Reading an antibody interface on a bacterial DUF2442 domain-containing protein

The surface this antibody Fv covers on its target, a bacterial DUF2442 domain-containing protein, combines acidic strand residues, a largely nonpolar helical patch and an edge bearing two lysines. All structures and binding effects here are predicted by computation, and none is measured.

Target sequence: MATDIWFDQDKLYVNLSDGREIGIPLEWFPRLKNATPEQKSKWKLIGKGIGIHWSEIDEDIAVECLIQPEAFPILL

Starting Fv: VH: QVQLVQSGAEVKKPGASVKVSCKASGYNVLYKTIHWVRQAPGQGLEWMGYIIILIGEAKYNEKFKGKATMTSDTSASTAYMELSSLRSDDTAVYYCARLVPHSGRAHYWGQGTTVTVSS VL: DIVMTQSPSTLSASVGDRVTITCKASQSVGDELAWYQQKPGKAPKLLISDASTLQSGVPSRFSGSGSGTEFTLTISSLQPDDFATYFCQQYDEDLLTFGQGTKLEIK

Folding the sequences together gives this model.
Amino acid sequence: MATDIWFDQDKLYVNLSDGREIGIPLEWFPRLKNATPEQKSKWKLIGKGIGIHWSEIDEDIAVECLIQPEAFPILL
Amino acid sequence: QVQLVQSGAEVKKPGASVKVSCKASGYNVLYKTIHWVRQAPGQGLEWMGYIIILIGEAKYNEKFKGKATMTSDTSASTAYMELSSLRSDDTAVYYCARLVPHSGRAHYWGQGTTVTVSS
Amino acid sequence: DIVMTQSPSTLSASVGDRVTITCKASQSVGDELAWYQQKPGKAPKLLISDASTLQSGVPSRFSGSGSGTEFTLTISSLQPDDFATYFCQQYDEDLLTFGQGTKLEIK
Repeated sequence: MATDIWFDQDKLYVNLSDGREIGIPLEWFPRLKNATPEQKSKWKLIGKGIGIHWSEIDEDIAVECLIQPEAFPILL
Repeated sequence: QVQLVQSGAEVKKPGASVKVSCKASGYNVLYKTIHWVRQAPGQGLEWMGYIIILIGEAKYNEKFKGKATMTSDTSASTAYMELSSLRSDDTAVYYCARLVPHSGRAHYWGQGTTVTVSS
Repeated sequence: DIVMTQSPSTLSASVGDRVTITCKASQSVGDELAWYQQKPGKAPKLLISDASTLQSGVPSRFSGSGSGTEFTLTISSLQPDDFATYFCQQYDEDLLTFGQGTKLEIK
């Protein structure tokens, strides 16, 4: 489950409740990539961290998808 | 926006099984949770669990473990729920939905699938 | 499991009345609370999210309030279209739960 998130210019970073920190390319999520820093900062955890929601850009991501990164090449 | 279109009504006999489909369309629906909810006639709403279509991972309400099996087909953008060993008290409308409403645009319900179990 | 308890179970009212429906959670859900309207034969319709955020296209006579364990849905002046069943739902945890529903009937 996710506990915290932040960004740099290229990646979304997620802390997990098991102590892992994962970095995810923003290229996978066009709405996040094209969002302003303020829009990216307006996030909430869903279901105590099973998901992440960004209200201003209408984006939400199930965290389990971020742990299984090989699934995302199908979207590309 | 997400749209959820479900399969049509089913009439089944006790002991049979049924598989309800939920075709999801819209921006990035594959990596979101799709929830299943049932509503027996004249009753309230019961959360059954969710599935993530992209990875096929499901979480079940304990009440429905052994009764319901959730699967997905990523290429068809479709979630499925199979109910086994049907009984008359499984008669209900079954919905798929986006149930984590942070805005109206993030909330959608399928039209519902009526499953009737009768001799 | 977070148990959501609505009151009343049935409410009889007349057009123009102010009505209030309450929802009580067995533990704090913060503001992670939604209100739905459901008419017979139809899927539920989201009215309020995050306890108090009115959804687009929902009339302004609907409002929500509360946080933590106690929440209210208010209809300030009841209209004929408002006779329906209303549900609350928490989404604070990954195990989602609904209130049992409040049927709003014409008096």

Binder residues carry HC for the heavy chain or LC for the light chain, and residues without a chain label belong to the target. Numbering is sequential along each chain and follows no antibody scheme. Each candidate is made from the current lead, initially the starting Fv, and compared with it.

Q: HC R98, in CDR-H3, forms a salt bridge with target D60. Does HC R98P leave predicted affinity intact?

A: Yes, it is about the same, and the lead stays. Proline makes no steady target contact, and HC H102 leaves K44. The salt bridge appears dispensable in this setting.

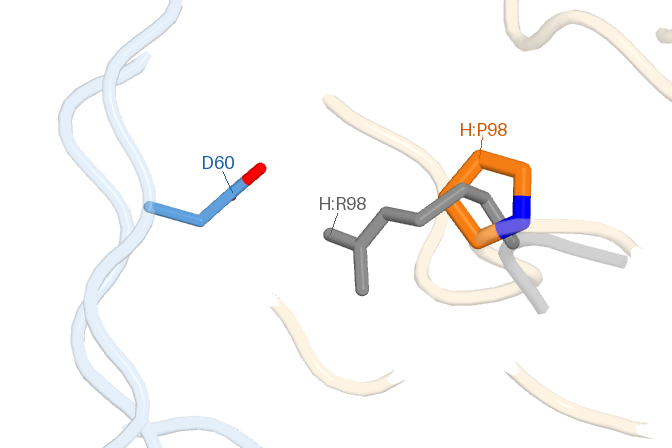
HC R98P beside target D60, with the old side chain gray, the new one orange and the target blue. These views use one predicted model apiece and draw its polar contacts as dashes; the text follows the consensus of the predictions, so the two can differ.

Q: HC A106 in CDR-H3 grazes target H53 and D58, while LC E93 in CDR-L3 grazes G47 and K48. Would I regret ordering HC A106S with LC E93D?

A: No, predicted binding improves, and this becomes the current lead. Both new residues remain peripheral. HC R105 gains packing on I46, H53 and D60, but two salt bridges elsewhere disappear, so the contacts offer no clear explanation.

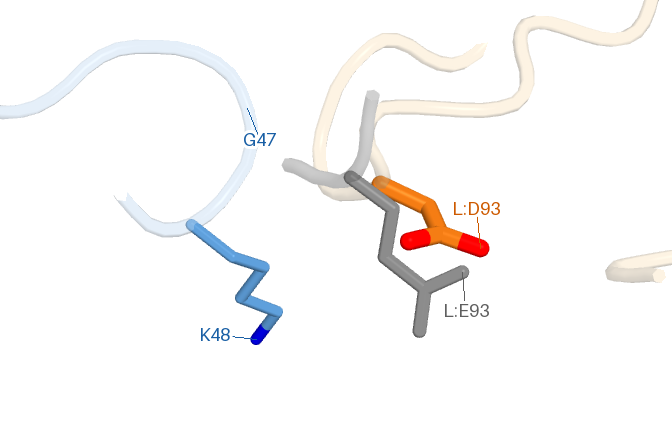
LC E93D near target G47 and K48.

Q: HC T33, in CDR-H1, only brushes target A62. Is predicted binding increased, decreased or unchanged by HC T33F?

A: Greatly increased, and the substitution is carried forward. Phenylalanine rests against I50, G51 and A62, while neighbouring HC Y31 and HC K32 gain contacts with the acidic strand. The ring probably fills nonpolar space that threonine cannot reach, steadying the loop.

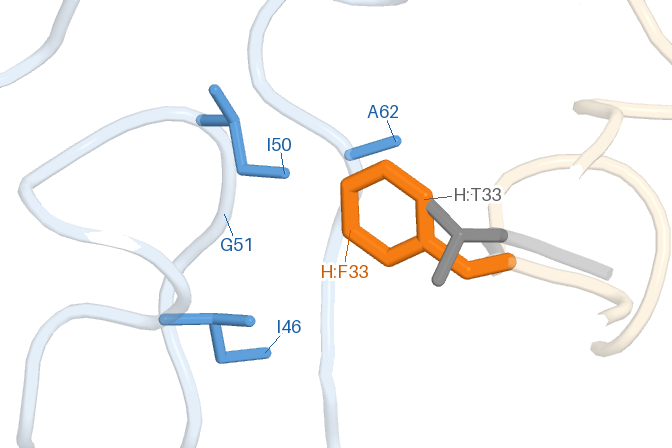
HC T33F with target I46, I50, G51 and A62.

Q: HC I52 in CDR-H2 lies against target A62, and HC R98 pairs with D60. Is predicted binding lower or higher after HC I52V/R98S?

A: Lower. Valine still meets A62, but serine loses the salt bridge and HC Y31 loses E59 and I61. Since losing that bridge was tolerated earlier, the disturbed tyrosine is a likelier cause, though either substitution could be responsible.

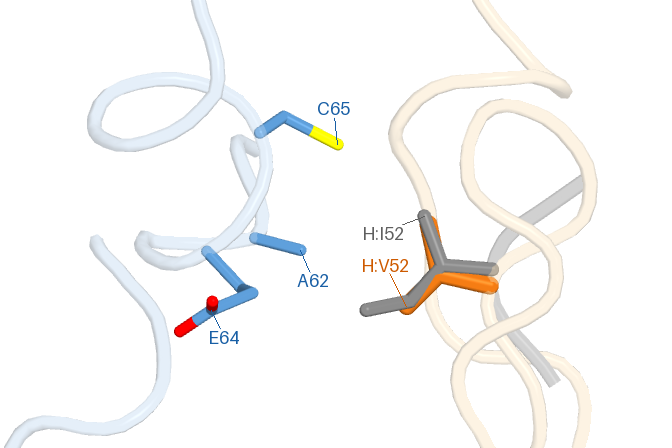
HC I52V with target A62, E64 and C65.

Q: HC V100 in CDR-H3 sits against target H53, and LC E32 in CDR-L1 skims L45. Does HC V100R with LC E32V preserve affinity?

A: No, predicted affinity drops. Arginine contacts I46 instead of H53, and the new LC valine finds no steady partner. A compact side chain may suit H53 better than a long, charged one.

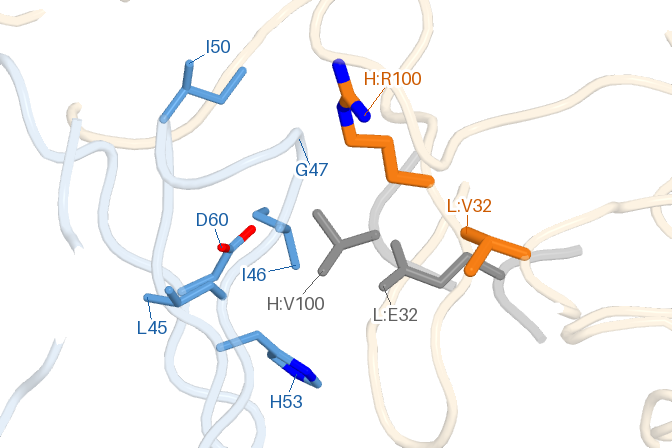
HC V100R and LC E32V with target L45, I46 and H53.

Q: HC F33 covers target I50, G51 and A62, HC S106 now hydrogen-bonds to D58, and LC D92 pairs with K48. Would I regret ordering HC F33I/S106N with LC D92T?

A: Probably, as predicted binding gets much worse. Isoleucine misses G51, asparagine keeps the D58 bond, and LC D93 takes over the K48 salt bridge. With those polar contacts preserved, losing the aromatic ring is a plausible cause, though it is not isolated.

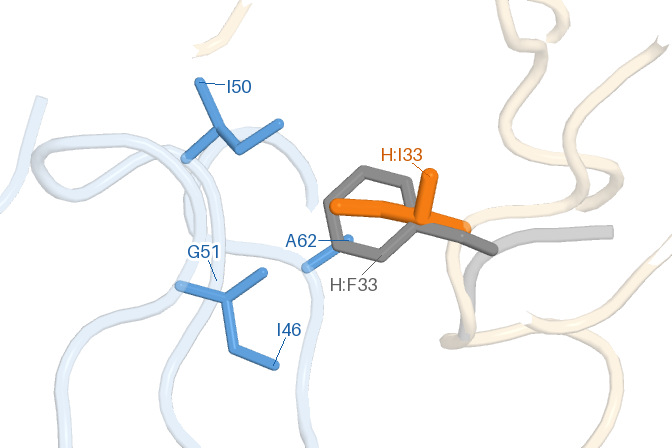
HC F33I with target I46, I50, G51 and A62.

Q: HC L54 in CDR-H2 nestles against target C65, A71 and F72, HC V100 meets H53, and LC D50 in CDR-L2 pairs with K44. How would you classify predicted binding after HC L54F/V100G with LC D50S?

A: Sharply decreased. Phenylalanine loses C65, while glycine and serine hold no steady contacts. HC Y31 also loses F29 and E59. The cost may be spread over several sites.

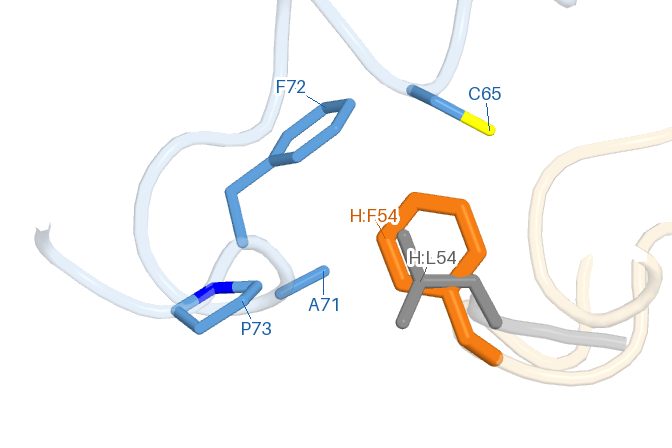
HC L54F with target C65, A71, F72 and P73.

Q: HC L54 contacts target C65, A71 and F72, LC D92 pairs with K48, and LC D93 grazes G47 and K48. Is modelled binding lower or higher after HC L54F with LC D92N/D93N?

A: Much lower. Phenylalanine retains only A71, and neither neutral asparagine can form a salt bridge with K48. HC Y31 again loses F29 and E59, suggesting that the bulkier ring shared by these two candidates unsettles it.

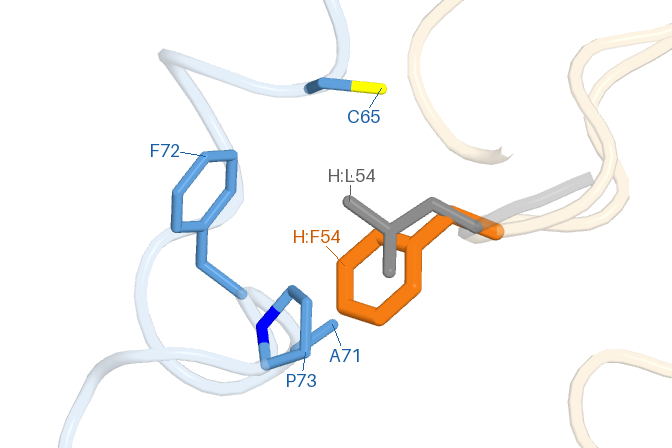
HC L54F beside target C65, A71 and F72.

Q: HC I55 in CDR-H2 lies along target E64, C65 and Q68, and HC S103 in CDR-H3 hydrogen-bonds to D58. Does HC I55W/S103Y leave affinity intact?

A: No, predicted affinity falls steeply. The complex cannot be modelled reliably, so the new contacts are unknown. Crowding by two large rings is only a possibility.

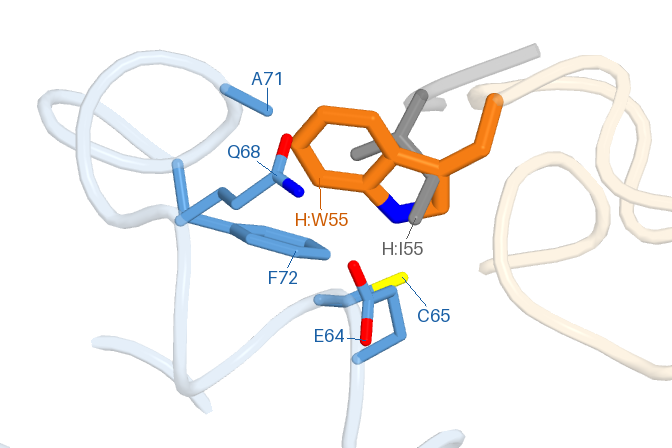
HC I55W with target E64, C65 and Q68.

Q: HC K32 forms salt bridges with target E59 and D60, HC Y50 touches target I50, and HC I55 meets E64, C65 and Q68. Is HC K32H/Y50I/I55K an order I would regret?

A: Probably, since predicted binding is far worse. The binder's placement is again uncertain, leaving no contacts to explain the result or single out a substitution.

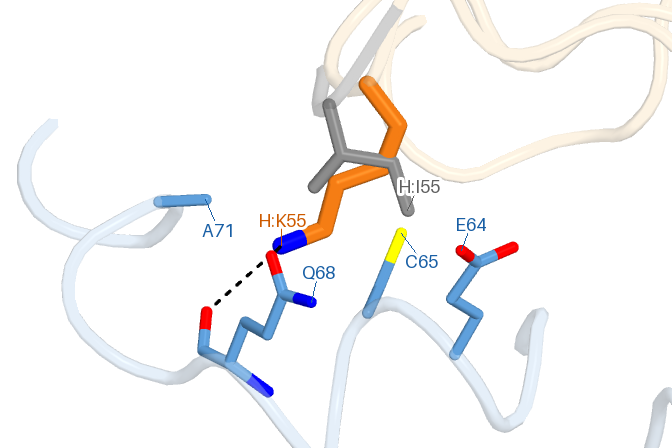
HC I55K with target E64, C65, Q68 and A71.

Q: HC R98 pairs with target D60, and HC H102, also in CDR-H3, leans on H53. Is predicted binding increased, decreased or unchanged by HC R98D/H102Q?

A: Decreased. Glutamine reaches K44 and hydrogen-bonds to the L45 backbone, but aspartate has no steady partner, and HC Y31 and HC K32 lose contacts with the acidic strand. A negative charge near that strand may be less tolerable than a neutral replacement.

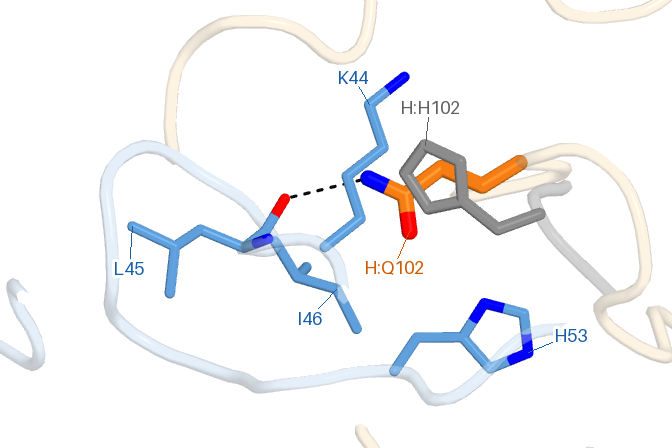
HC H102Q with target K44, L45, I46 and H53.

Q: HC Y31 in CDR-H1 touches target F29, E59, I61, C65 and F72, hydrogen-bonds to E59, and shares a backbone hydrogen bond with A62. Is predicted binding lower or higher after HC Y31N?

A: Lower. Asparagine keeps only the backbone bond and the C65 contact. This lone substitution shows that the side chain matters in the model, probably because tyrosine spans a nonpolar pocket while offering its hydroxyl to E59.

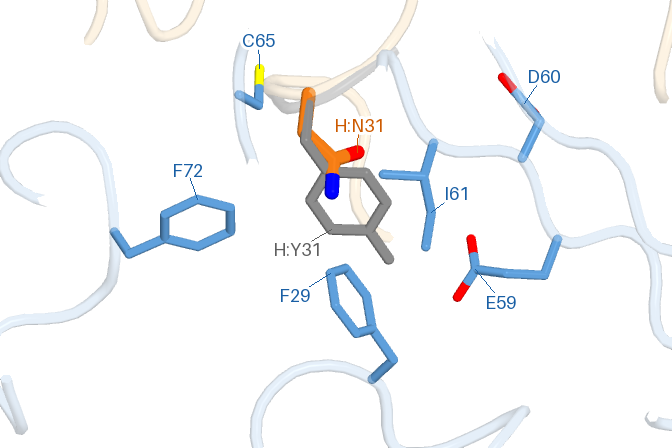
HC Y31N with target F29, E59, I61, C65 and F72.

Q: HC K32 pairs with target E59 and D60 and bonds to the D60 backbone, while LC D50 pairs with K44. Does HC K32T with LC D50Q leave predicted affinity intact?

A: Yes, it is essentially unchanged, and the current lead stays. Threonine still rests on D60, and glutamine just brushes K44. The lost salt bridges apparently add little net benefit, perhaps because water competes well for these charges.

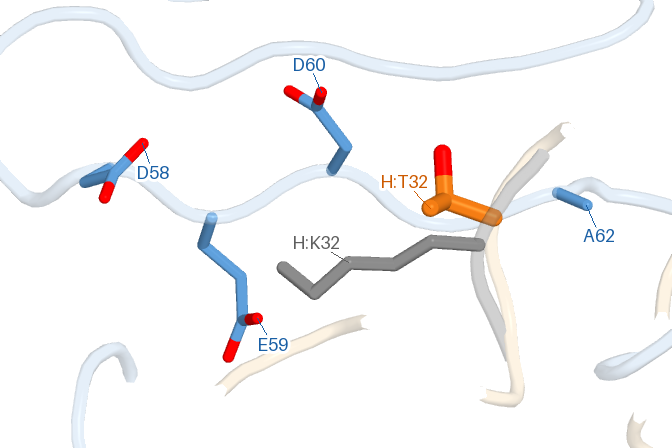
HC K32T with target D58, E59, D60 and A62.

Q: HC Y31 fills its pocket, HC V100 meets target H53, and HC E57 in CDR-H2 presses against the like-charged E64 while hydrogen-bonding to Q68. Would I regret ordering HC Y31L/E57L/V100K?

A: Probably, because predicted binding is much weaker. HC L31 keeps the A62 backbone bond but packs only against C65 and L75. HC L57 touches E64, and the lysine gives up H53. Lost packing likely outweighs any relief of charge repulsion.

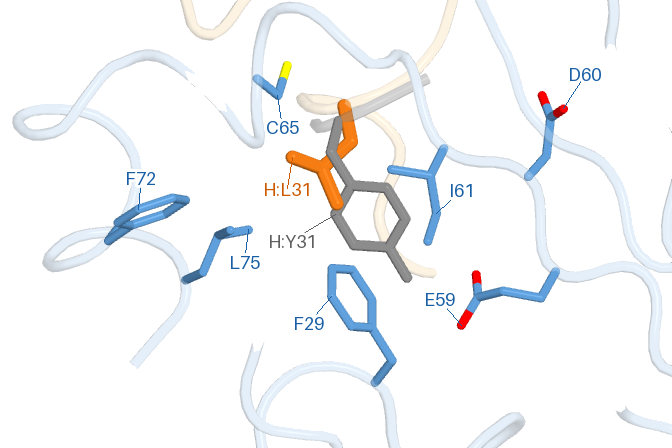
HC Y31L with target F29, E59, I61, C65, F72 and L75.

Q: HC G56 in CDR-H2 has no steady contact, HC E57 meets target E64 and Q68, and LC D92 pairs with K48. How would you classify predicted binding after HC G56D/E57S with LC D92Y?

A: Increased, and all three join the current lead. Serine hydrogen-bonds to E64, tyrosine lies against K48, and LC D93 picks up the K48 salt bridge. HC D56 has no steady partner. Trading repulsion for a hydrogen bond plausibly helps, as may the added packing, but their shares cannot be separated.

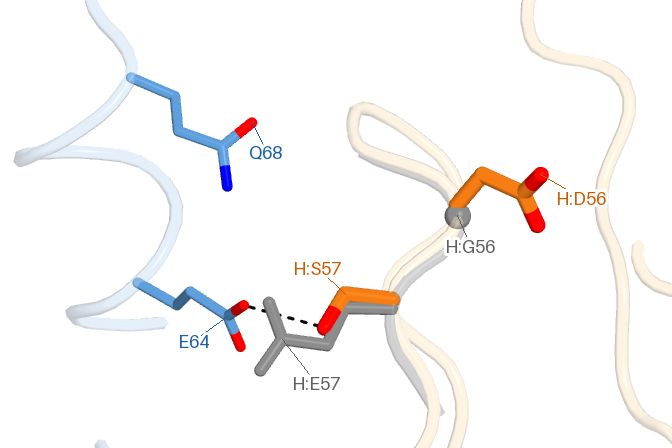
HC G56D/E57S with target E64 and Q68.

Q: HC Y31 occupies its pocket, HC S57 bonds to target E64, and LC E32 skims K44 and L45. Is computed binding lower or higher after HC Y31L/S57Y with LC E32V?

A: Much lower. Leucine retains only C65 and L75, losing even the A62 backbone bond. HC Y57 touches E64 without a hydrogen bond, and valine grazes K44. An underfilled pocket is again a likely contributor.

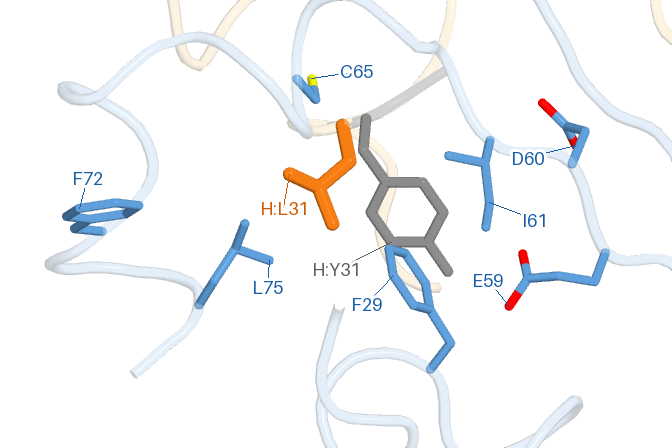
HC Y31L beside target F29, E59, C65 and L75.

Q: HC K32 engages target E59 and D60, and HC L54 covers C65, A71 and F72. Does HC K32R/L54I preserve affinity?

A: No, predicted affinity drops. Arginine keeps both salt bridges but approaches the positively charged target R31. Isoleucine contacts A71 and L75, leaving C65 and F72. Repulsion, altered branching or both could be responsible.

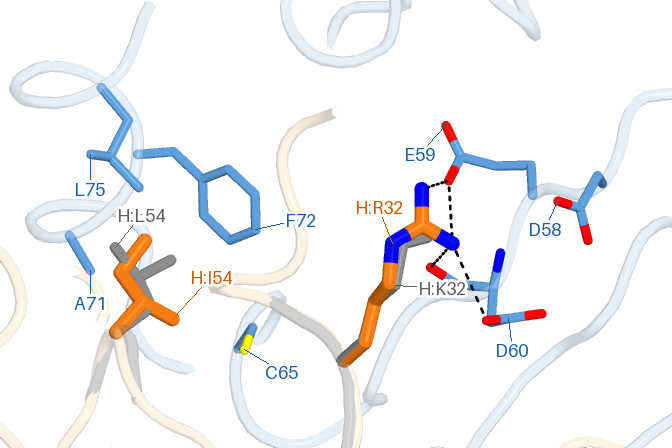
HC K32R/L54I with target E59, D60, C65, A71, F72 and L75.

Q: HC I55 rests on target E64, C65 and Q68, while HC G104 in CDR-H3 has no steady partner. Would I regret ordering HC I55K/G104R?

A: Probably, as predicted binding worsens. Lysine keeps E64 and C65 and bonds to the Q68 backbone, while arginine makes no lasting contact. HC Y31 loses E59 and I61, so the cost may be indirect.

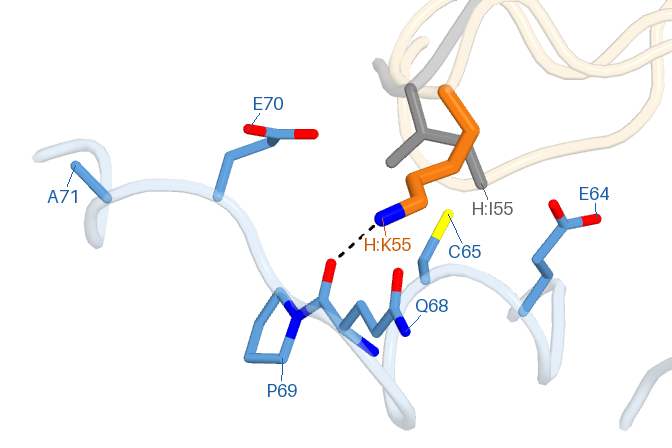
HC I55K beside target E64, C65 and Q68.

The best design overall carries HC T33F/G56D/E57S/A106S and LC D92Y/E93D. It has a confidently modelled interface and is predicted to bind far better than the starting Fv.

Final Fv: VH: QVQLVQSGAEVKKPGASVKVSCKASGYNVLYKFIHWVRQAPGQGLEWMGYIIILIDSAKYNEKFKGKATMTSDTSASTAYMELSSLRSDDTAVYYCARLVPHSGRSHYWGQGTTVTVSS VL: DIVMTQSPSTLSASVGDRVTITCKASQSVGDELAWYQQKPGKAPKLLISDASTLQSGVPSRFSGSGSGTEFTLTISSLQPDDFATYFCQQYYDDLLTFGQGTKLEIK

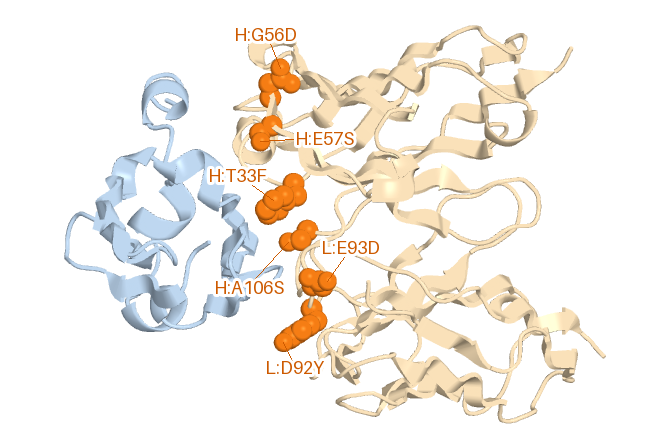
The whole final complex, with the target pale blue, the binder pale orange and side chains that differ from the start as orange spheres.

The predictions favor two aromatic residues in CDR-H1, each supported by a single substitution. Tyrosine at HC 31 fills the pocket formed by target F29, I61, C65 and F72 and bonds to E59, while phenylalanine at HC 33 covers I50, G51 and A62.

Evidence for the surrounding positions comes from combined substitutions and is less certain. It favors aliphatic side chains of particular shapes: HC I52 on A62, HC L54 and HC I55 on the helical patch, and HC V100 on H53. At the edges it favors serines at HC 57 and HC 106 to bond with E64 and D58, and LC Y92 with LC D93 to give K48 both packing and an opposite charge.

The salt bridges from HC K32, HC R98 and LC D50 look individually less important, since each can be lost with little predicted change. The predictions argue against shrinking either CDR-H1 aromatic, adding bulk at HC 54 or HC 55, putting charges at the aliphatic positions, and bringing like charges together. They also favor leaving HC Y31 well seated, because many of the poorer candidates disturb it from elsewhere in the binder.